Q: Two sequences to start with, each numbered sequentially along the chain as shown.
The target, plasmid maintenance system killer protein from Corynebacterium (possibly one domain of it): MTRAYRRKIQILAAARDEQDLRRVKSLHLERLQGNRSGTSSIRITKQFRLVIRFETGEDGRIAVVIELVDYH
The binder, a nanobody, as it stands at the start: QVQLQESGGGLVQPGGSLRLSCAASGDISRFMVMGWYRQSPGKQRELVATIFDVGFTTHVYSVKGRFTISRENAKNAWYLQMNSLKPEDTGVYYCHAFSFSGETSWGQGTQVTVSS

In silico complex, binder last:
């Protein structure tokens, strides 16, 4: 069990926009194209990525996970 | 291999409530991510809600404020409380888990039908 995964989830929970995530190089943020336009992916572990979208919540913009991707 | 089994589905009128349960055959502390997916007729399976082992939860926008994911480690189970149900919520609901070891587990699905 890696502490890096938990730190990355904490960063995601606190993020207000893509720039907050882009500053964290280990997340390997990528904007997605096509039918997933308007979303981004981030790497949580070697084998596991999250597809996210920022949406407006009551306290500003929040990251919402919309897909869990297992690459291996 | 941990096996997952959903329960709590059924027929309900619009505005009603259901609570789905996912029972695991083993210790859920092995899971990094636990969640619920649904598949509506004629559509792709979609993520509904997620709970991470650190306690962070997310819900997709269409169910935010109406559905709540939660877990009980002592019972090796997690739940989806579904309130203010709409016809659009109709579908087969699957529980899903991803372990720290890299293994994915799926339940068999439970039908939820919201109809007047």
């Amino acid at each position: 069990m890696t502490r890096a995964y938990r730190r990355k989830i904490q960063i995601l929970a606190a993020a207000r926009d893509e720039q907050d995530l882009r500053r964290v190089k280990s997340l390997h943020l990528e904007r997605l194209q096509g039918n997933r336009s308007g979303t981004s992916s981030i790497r949580i572990t070697k084998q596991f990525r999250l597809v996210i979208r920022f949406e407006t919540g009551e306290d500003g913009r929040i990251a919402v996970v919309i897909e869990l991707v297992d690459y291996h | 291999q941990v096996q997952l089994q959903e329960s709590g589905g059924g027929l309900v009128q619009p505005g009603g409530s259901l609570r789905l349960s996912c029972a695991a055959s083993g210790d859920i502390s092995r899971f990094m991510v636990m969640g619920w997916y649904r598949q509506s007729p004629g559509k792709q399976r979609e993520l509904v809600a997620t709970i991470f082992d650190v306690g962070f939860t997310t819900h997709v926008y269409s169910v935010k404020g109406r559905f709540t994911i939660s877990r009980e480690n002592a019972k090796n189970a997690w739940y989806l409380q579904m309130n203010s149900l709409k016809p659009e919520d109709t579908g087969v609901y699957y529980c899903h888990a991803f372990s720290f070891s890299g293994e994915t587990s799926w339940g068999q699905g439970t039908q939820v039908t919201v109809s007047s």
Where on the target does this binder sit?

A: It sits across a helix and a neighbouring face of strands. On the helix side, the binder's F52, D53, V54 and F56, all in CDR2, meet target Y5, R6, I9 and A13, with D53 also forming a salt bridge to R6. On the strand side, binder V33 (CDR1) touches target F48, framework L47 lies along V65 to L68, and T58 (CDR2) rests against V65. From CDR3, F98 reaches F48 and D70, F100 meets Y5, and T104 hydrogen-bonds to D70. Everything here, structures and outcomes alike, comes from computation; no experiment has tested any of it.

Q: Take T58 at the end of CDR2, which rests against target V65. The mutation is T58Y. Does it likely improve, impair or maintain binding?

A: Likely impairs, according to the prediction, so T58 stays. Y58 touches target V64 and V65 and hydrogen-bonds to the backbone of V65, while F98 loses its contact with D70. The local contacts look richer, so they don't explain the result; the bulk of the ring may simply suit this spot poorly.

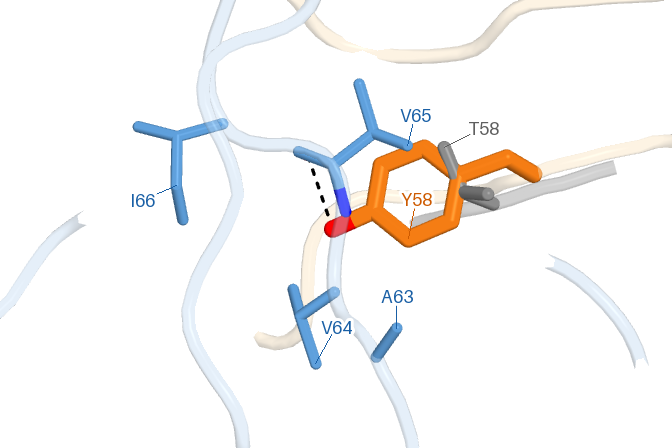
T58Y in close-up, with the old side chain gray, the new one orange and target residues A63, V64, V65 and I66 blue. Throughout, dashed lines are the polar contacts of just the one model drawn; the description keeps to bonds found in a majority of the models.

Q: Same position, same parent, but now T58S. T58 has only its packing against target V65 to lose. Does this variant represent an improvement in binding?

A: Yes, a predicted improvement, and S58 is carried forward into the parent. S58 still touches V65 and now hydrogen-bonds to its backbone, and F52 gains contact with V65 too. A small polar side chain probably suits this tight place beside the strand.

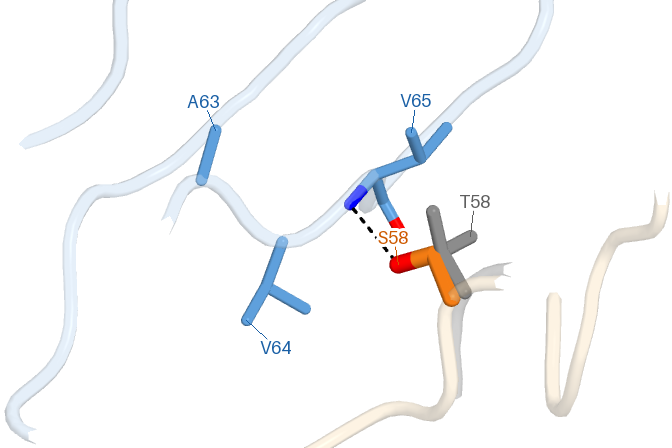
T58S in close-up, beside target residues A63, V64 and V65.

Q: S58 now hydrogen-bonds to the backbone of target V65 and touches its side. The next mutation is S58H. Compared with the parent, has binding improved?

A: No, predicted binding declines sharply, and S58 stays. The model can't settle on a reliable placement for H58, so its contacts can't be read. Its much larger ring may be hard to fit where serine sits easily.

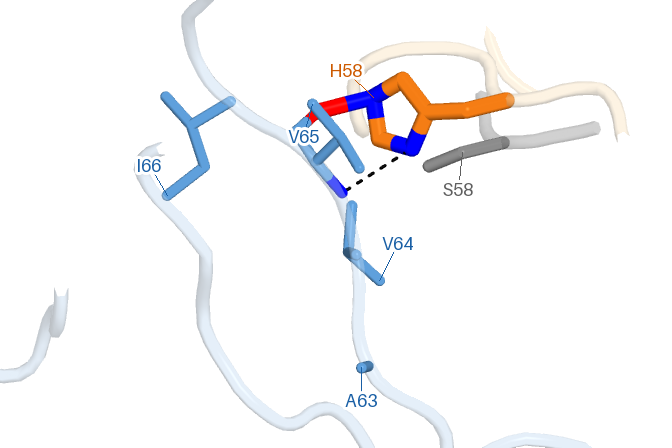
S58H in close-up, beside target residues A63, V64, V65 and I66.

Q: Moving along CDR2, V54 lies against target R6 and I9 on the helix. Imagine a binder differing from the parent only by V54W. How does its affinity compare?

A: Far lower than the parent's, by prediction, so V54 stays. W54 touches Y5 as well as R6 and I9, but its neighbours pay: F52 loses L50 and V65, and F56 loses L12. The likely reason is size, with the large side chain disturbing the phenylalanines around it.

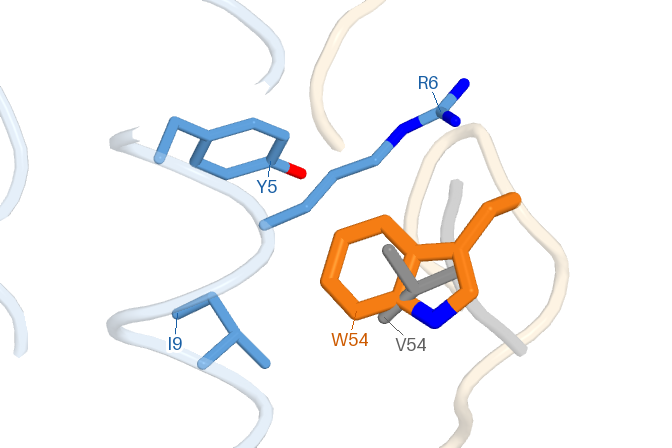
V54W in close-up, beside target residues Y5, R6 and I9.

Q: Now two mutations together, V54M and S58F. V54 touches target R6 and I9; S58 holds V65 through a hydrogen bond and packing. Is the pair likely to improve, impair or maintain binding?

A: Likely impairs, on the model's estimate, and neither mutation is kept. M54 adds contact with Y5, and F58 spreads over I9, L12, A13 and V65, but the hydrogen bond to V65 is gone. F52 also loses V65, and F56 trades L12 for Q10. Crowding by two larger side chains is a plausible cause, though the pair can't show which matters more.

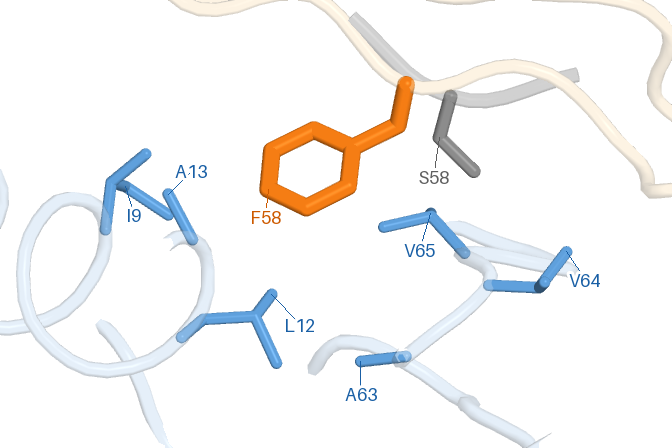
S58F in close-up, beside target residues I9, L12, A13, A63, V64 and V65.

Q: Over in CDR1, V33 sits against target F48 and L68. The mutation is V33D. Is this variant an improvement?

A: No, a predicted regression, and V33 stays. D33 keeps only faint contact with Y5 and L68. Nearby, M32 loses T45, F52 loses Y5, and D53 loses its hydrogen bond to Y5. A negative charge is probably a poor match for the greasy surface of F48 and L68.

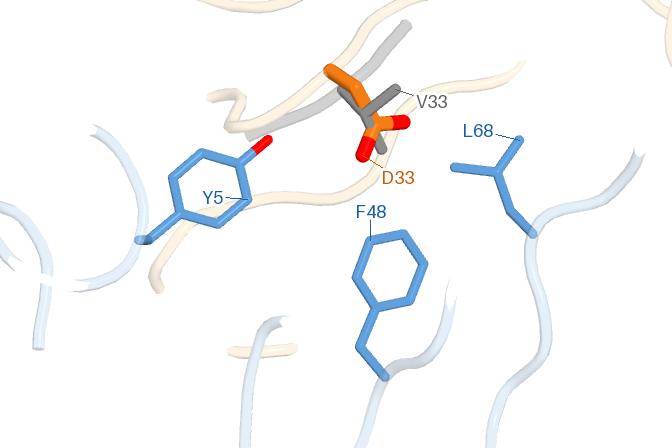
V33D in close-up, beside target residues Y5, F48 and L68.

Q: Back to position 58, where S58 hydrogen-bonds to the backbone of target V65. With S58I, has binding improved over the parent?

A: No, it declines by a wide margin in the prediction, and S58 stays. I58 only grazes A63, V64 and V65, and the whole binder shifts: M32 loses T45, V33 loses F48, and L47 loses I66. Isoleucine is bulkier and can't make serine's side-chain hydrogen bond, which may be why the fit suffers.

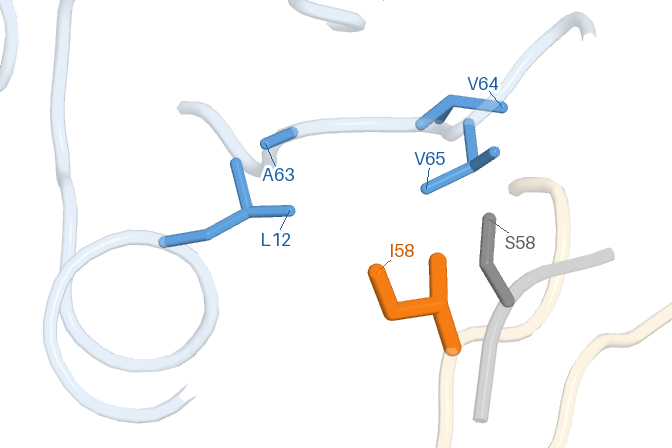
S58I in close-up, beside target residues L12, A63, V64 and V65.

Q: Another pair: D53N in CDR2 and F98Y in CDR3. D53 hydrogen-bonds to target Y5, touches it, and forms a salt bridge with R6; F98 touches F48 and D70. Imagine a binder differing from the parent only by these two. How does its affinity compare?

A: Higher than the parent's, by prediction, and both mutations are carried forward. N53 gives up the salt bridge but touches Y5 and hydrogen-bonds to it through its own backbone. Y98 keeps F48 and D70. V54 gains Y5, while F100 loses T2. These contacts don't clearly explain the gain, and nothing here separates the two mutations.

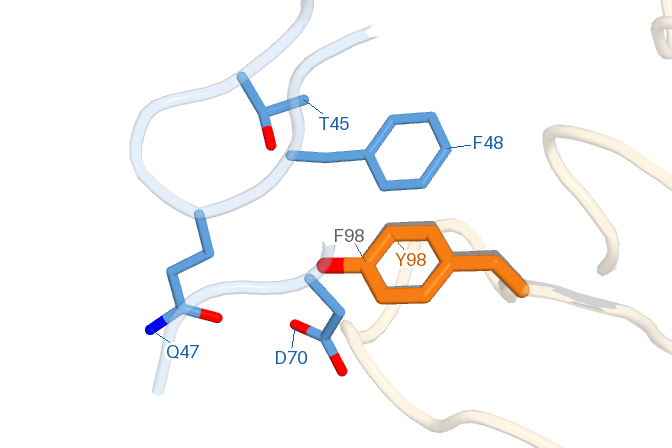
F98Y in close-up, beside target residues T45, Q47, F48 and D70.

Q: Near the end of CDR3, T104 hydrogen-bonds to target D70. For T104Q, is the likely effect to improve, impair or maintain binding?

A: Likely maintains, the prediction says, so the parent keeps T104. Q104 hardly meets D70, but Y98 picks up a hydrogen bond to that same residue. Framework Y37 loses L68. The new bond from Y98 may make up for the one lost at 104.

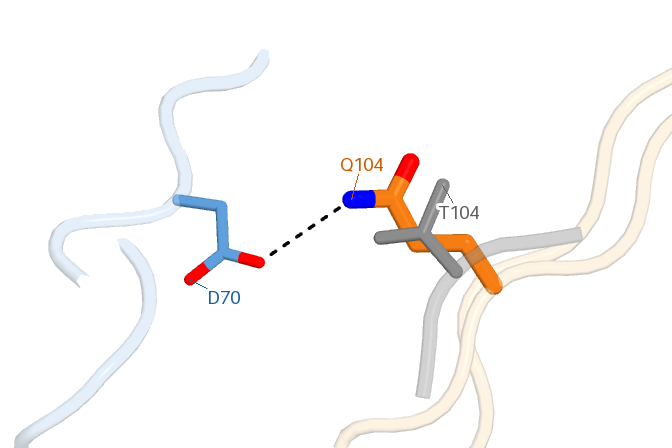
T104Q in close-up, beside target residue D70.

Q: Two phenylalanines change at once: F56L and F100Q. F56 sits on target I9, L12 and A13, and F100 sits on Y5. Does this variant represent an improvement?

A: No, a large predicted regression, and both phenylalanines stay. L56 keeps I9 and A13 but loses L12; Q100 leaves Y5 for M1; and Y37 loses L68. Losing two aromatic side chains from a largely greasy surface is the likely trouble, though the blame can't be divided between them.

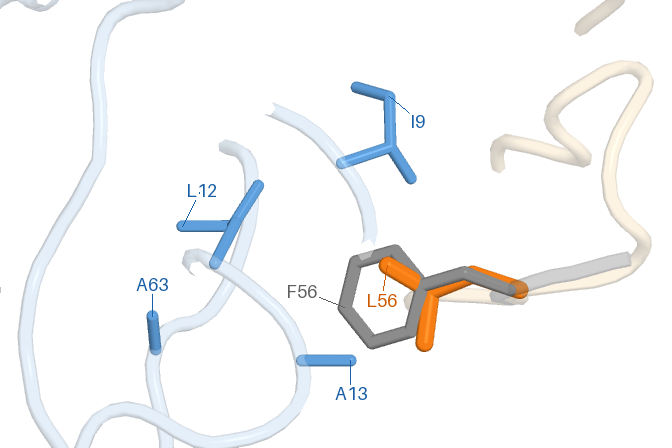
F56L in close-up, beside target residues I9, L12, A13 and A63.

Q: Then F100 alone, which lies against target Y5. With F100L, has binding improved on the parent?

A: No, predicted binding falls steeply, and F100 stays. L100 drops Y5 and only brushes T2. V54 also loses Y5, Y37 loses L68, and T104 loses its hydrogen bond to D70, although Y98 gains one there. The missing aromatic ring against Y5 is the likeliest cause, since leucine is greasy too.

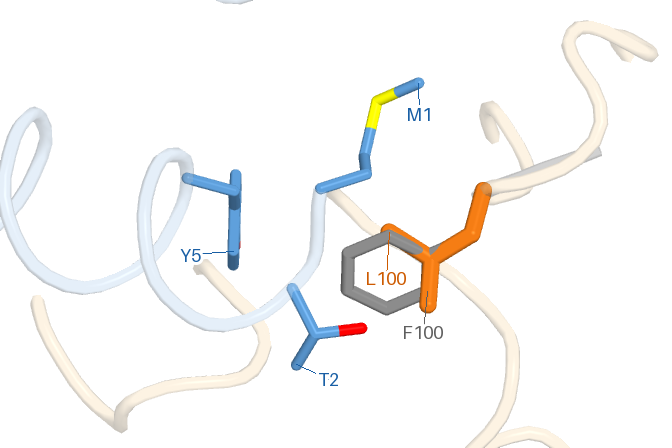
F100L in close-up, beside target residues M1, T2 and Y5.

Q: V54 now touches target Y5, R6 and I9. Imagine a binder that differs from the parent only by V54Y. How does its affinity compare?

A: Lower than the parent's, as predicted, and V54 stays. Y54 holds Y5 and R6 but loses I9, and Y37 loses L68. As with tryptophan here, the side chain is probably too large for the space.

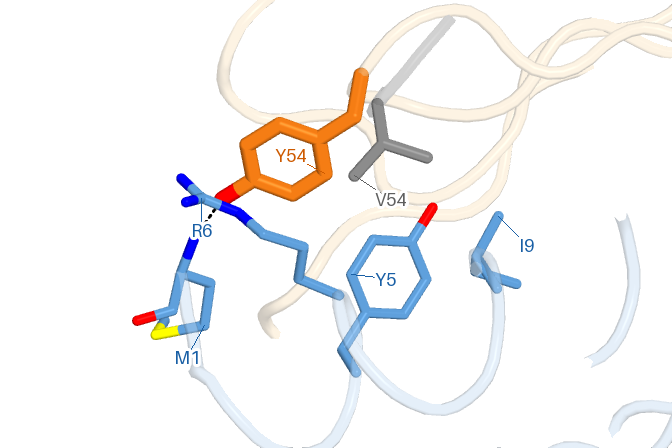
V54Y in close-up, beside target residues M1, Y5, R6 and I9.

Q: S101, in CDR3, has no steady contact with the target. Does S101D likely improve, impair or maintain binding?

A: Likely maintains, by the model's reckoning, and the parent keeps S101. D101 makes no steady contact either. Y37 loses L68 and Y61 loses E55, with no clear effect overall. A charge this removed from the target probably has little to act on.

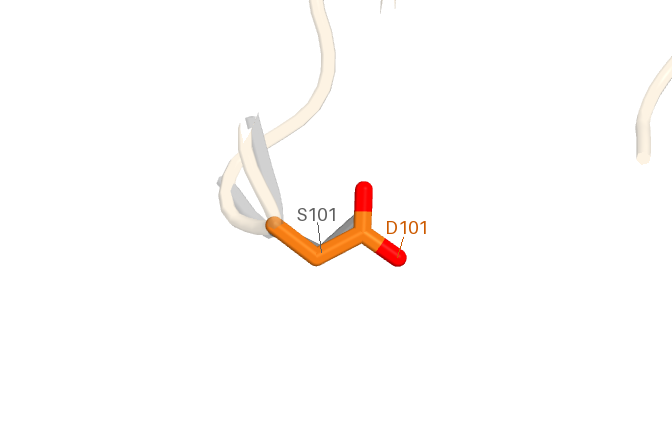
S101D in close-up, with no target residue close enough to be drawn.

Q: Position 54 again, with V54 on target Y5, R6 and I9. This time the mutation is V54T. Is the variant an improvement?

A: Yes, a predicted improvement, and T54 is carried forward. T54 touches the same residues, Y5, R6 and I9, while Y61 loses E55. The contacts therefore don't explain the gain. Threonine is close to valine in size but more polar, which may suit a spot beside R6.

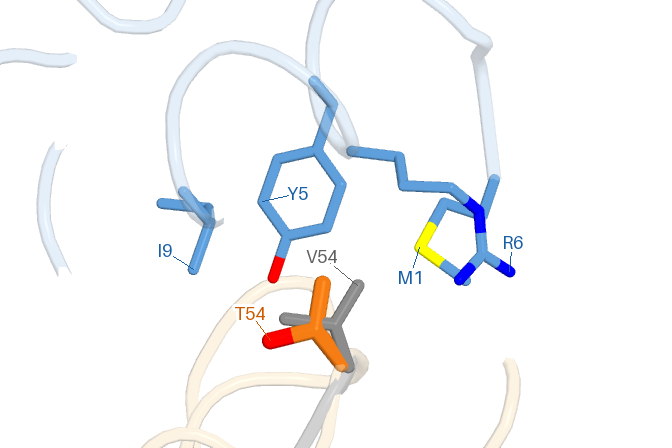
V54T in close-up, beside target residues M1, Y5, R6 and I9.

Q: Next, F52Q together with Y98L. F52 rests on target Y5, I9, L50 and V65; Y98 touches F48 and D70 and hydrogen-bonds to D70. Compared with the parent, has binding improved?

A: No, the predicted decline is large, and F52 and Y98 both stay. Neither new side chain gets a dependable position, so no new contacts can be described. Putting a polar side chain in a greasy spot and a greasy one beside charged D70 could each hurt, but the pair doesn't say which does.

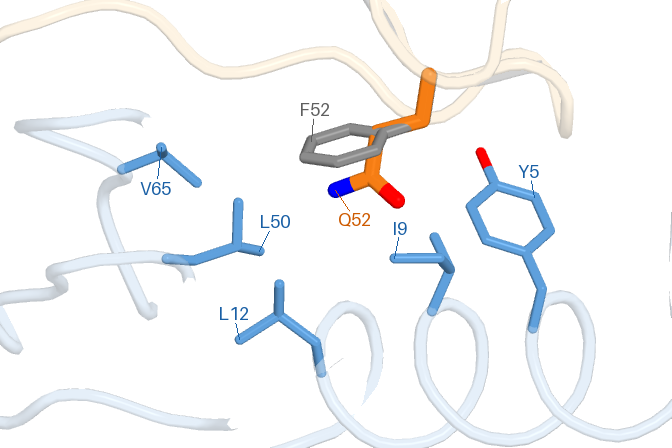
F52Q in close-up, laid onto the earlier design's pose, beside target residues Y5, I9, L12, L50 and V65.

Q: And T54V with F100W? T54 touches target Y5, R6 and I9; F100 touches M1 and Y5. Imagine a binder differing from the parent only by these. How does its affinity compare?

A: Lower than the parent's, by prediction, so T54 and F100 stay. V54 touches the same residues as T54, and W100 keeps Y5 but loses M1. Undoing V54T fits with the loss, since that mutation was predicted to help, but the larger W100 may contribute as well.

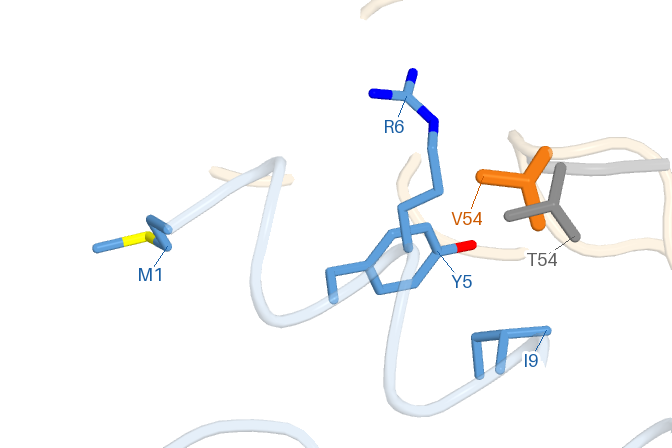
T54V in close-up, beside target residues M1, Y5, R6 and I9.

Q: Which design comes out best, then?

A: The parent from that comparison, which carries D53N, V54T, T58S and F98Y. Its binding is predicted to be far better than the starting design's.
The best design: QVQLQESGGGLVQPGGSLRLSCAASGDISRFMVMGWYRQSPGKQRELVATIFNTGFTSHVYSVKGRFTISRENAKNAWYLQMNSLKPEDTGVYYCHAYSFSGETSWGQGTQVTVSS

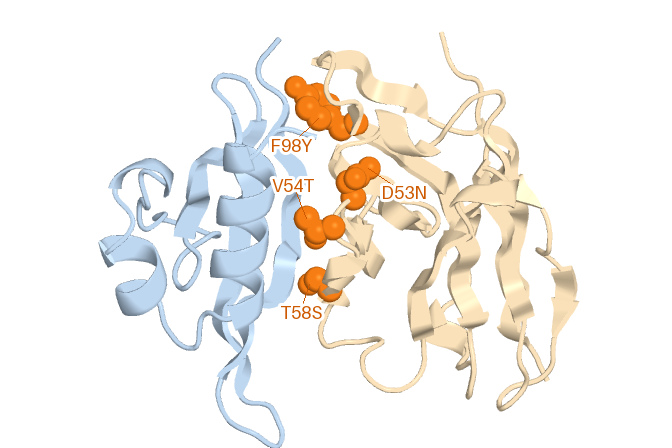
The whole complex, target pale blue and binder pale orange, with the side chains that differ from the start as orange spheres.

Q: So what does this target want from a binder?

A: The predictions favor aromatic side chains over the helix and its surroundings. F100 belongs against target Y5: leucine there is costly, and tryptophan brings no gain in the one pairing tried. F52 and F56 cover Y5, I9, L12 and A13, and replacing either coincides with large losses, though always alongside a second mutation.

Between them, position 54 favors something compact, with threonine ahead of valine; tryptophan and tyrosine are both predicted to hurt. Position 58, beside V65, is the strictest about size: serine beats threonine, while tyrosine, histidine and isoleucine all lose, and so does phenylalanine when paired with V54M. A hydrogen bond to the V65 backbone isn't enough by itself, since tyrosine makes one too.

Position 33 should stay greasy, facing F48 and L68, and avoid a negative charge. Near D70, tyrosine at 98 looks favorable, as does asparagine at 53 near Y5, but those two arrive together and share the credit. T104 tolerates glutamine, and S101, away from the target, tolerates aspartate. M32 and L47 also line the interface, but no mutation tests them, so their contacts are the only reason to keep them.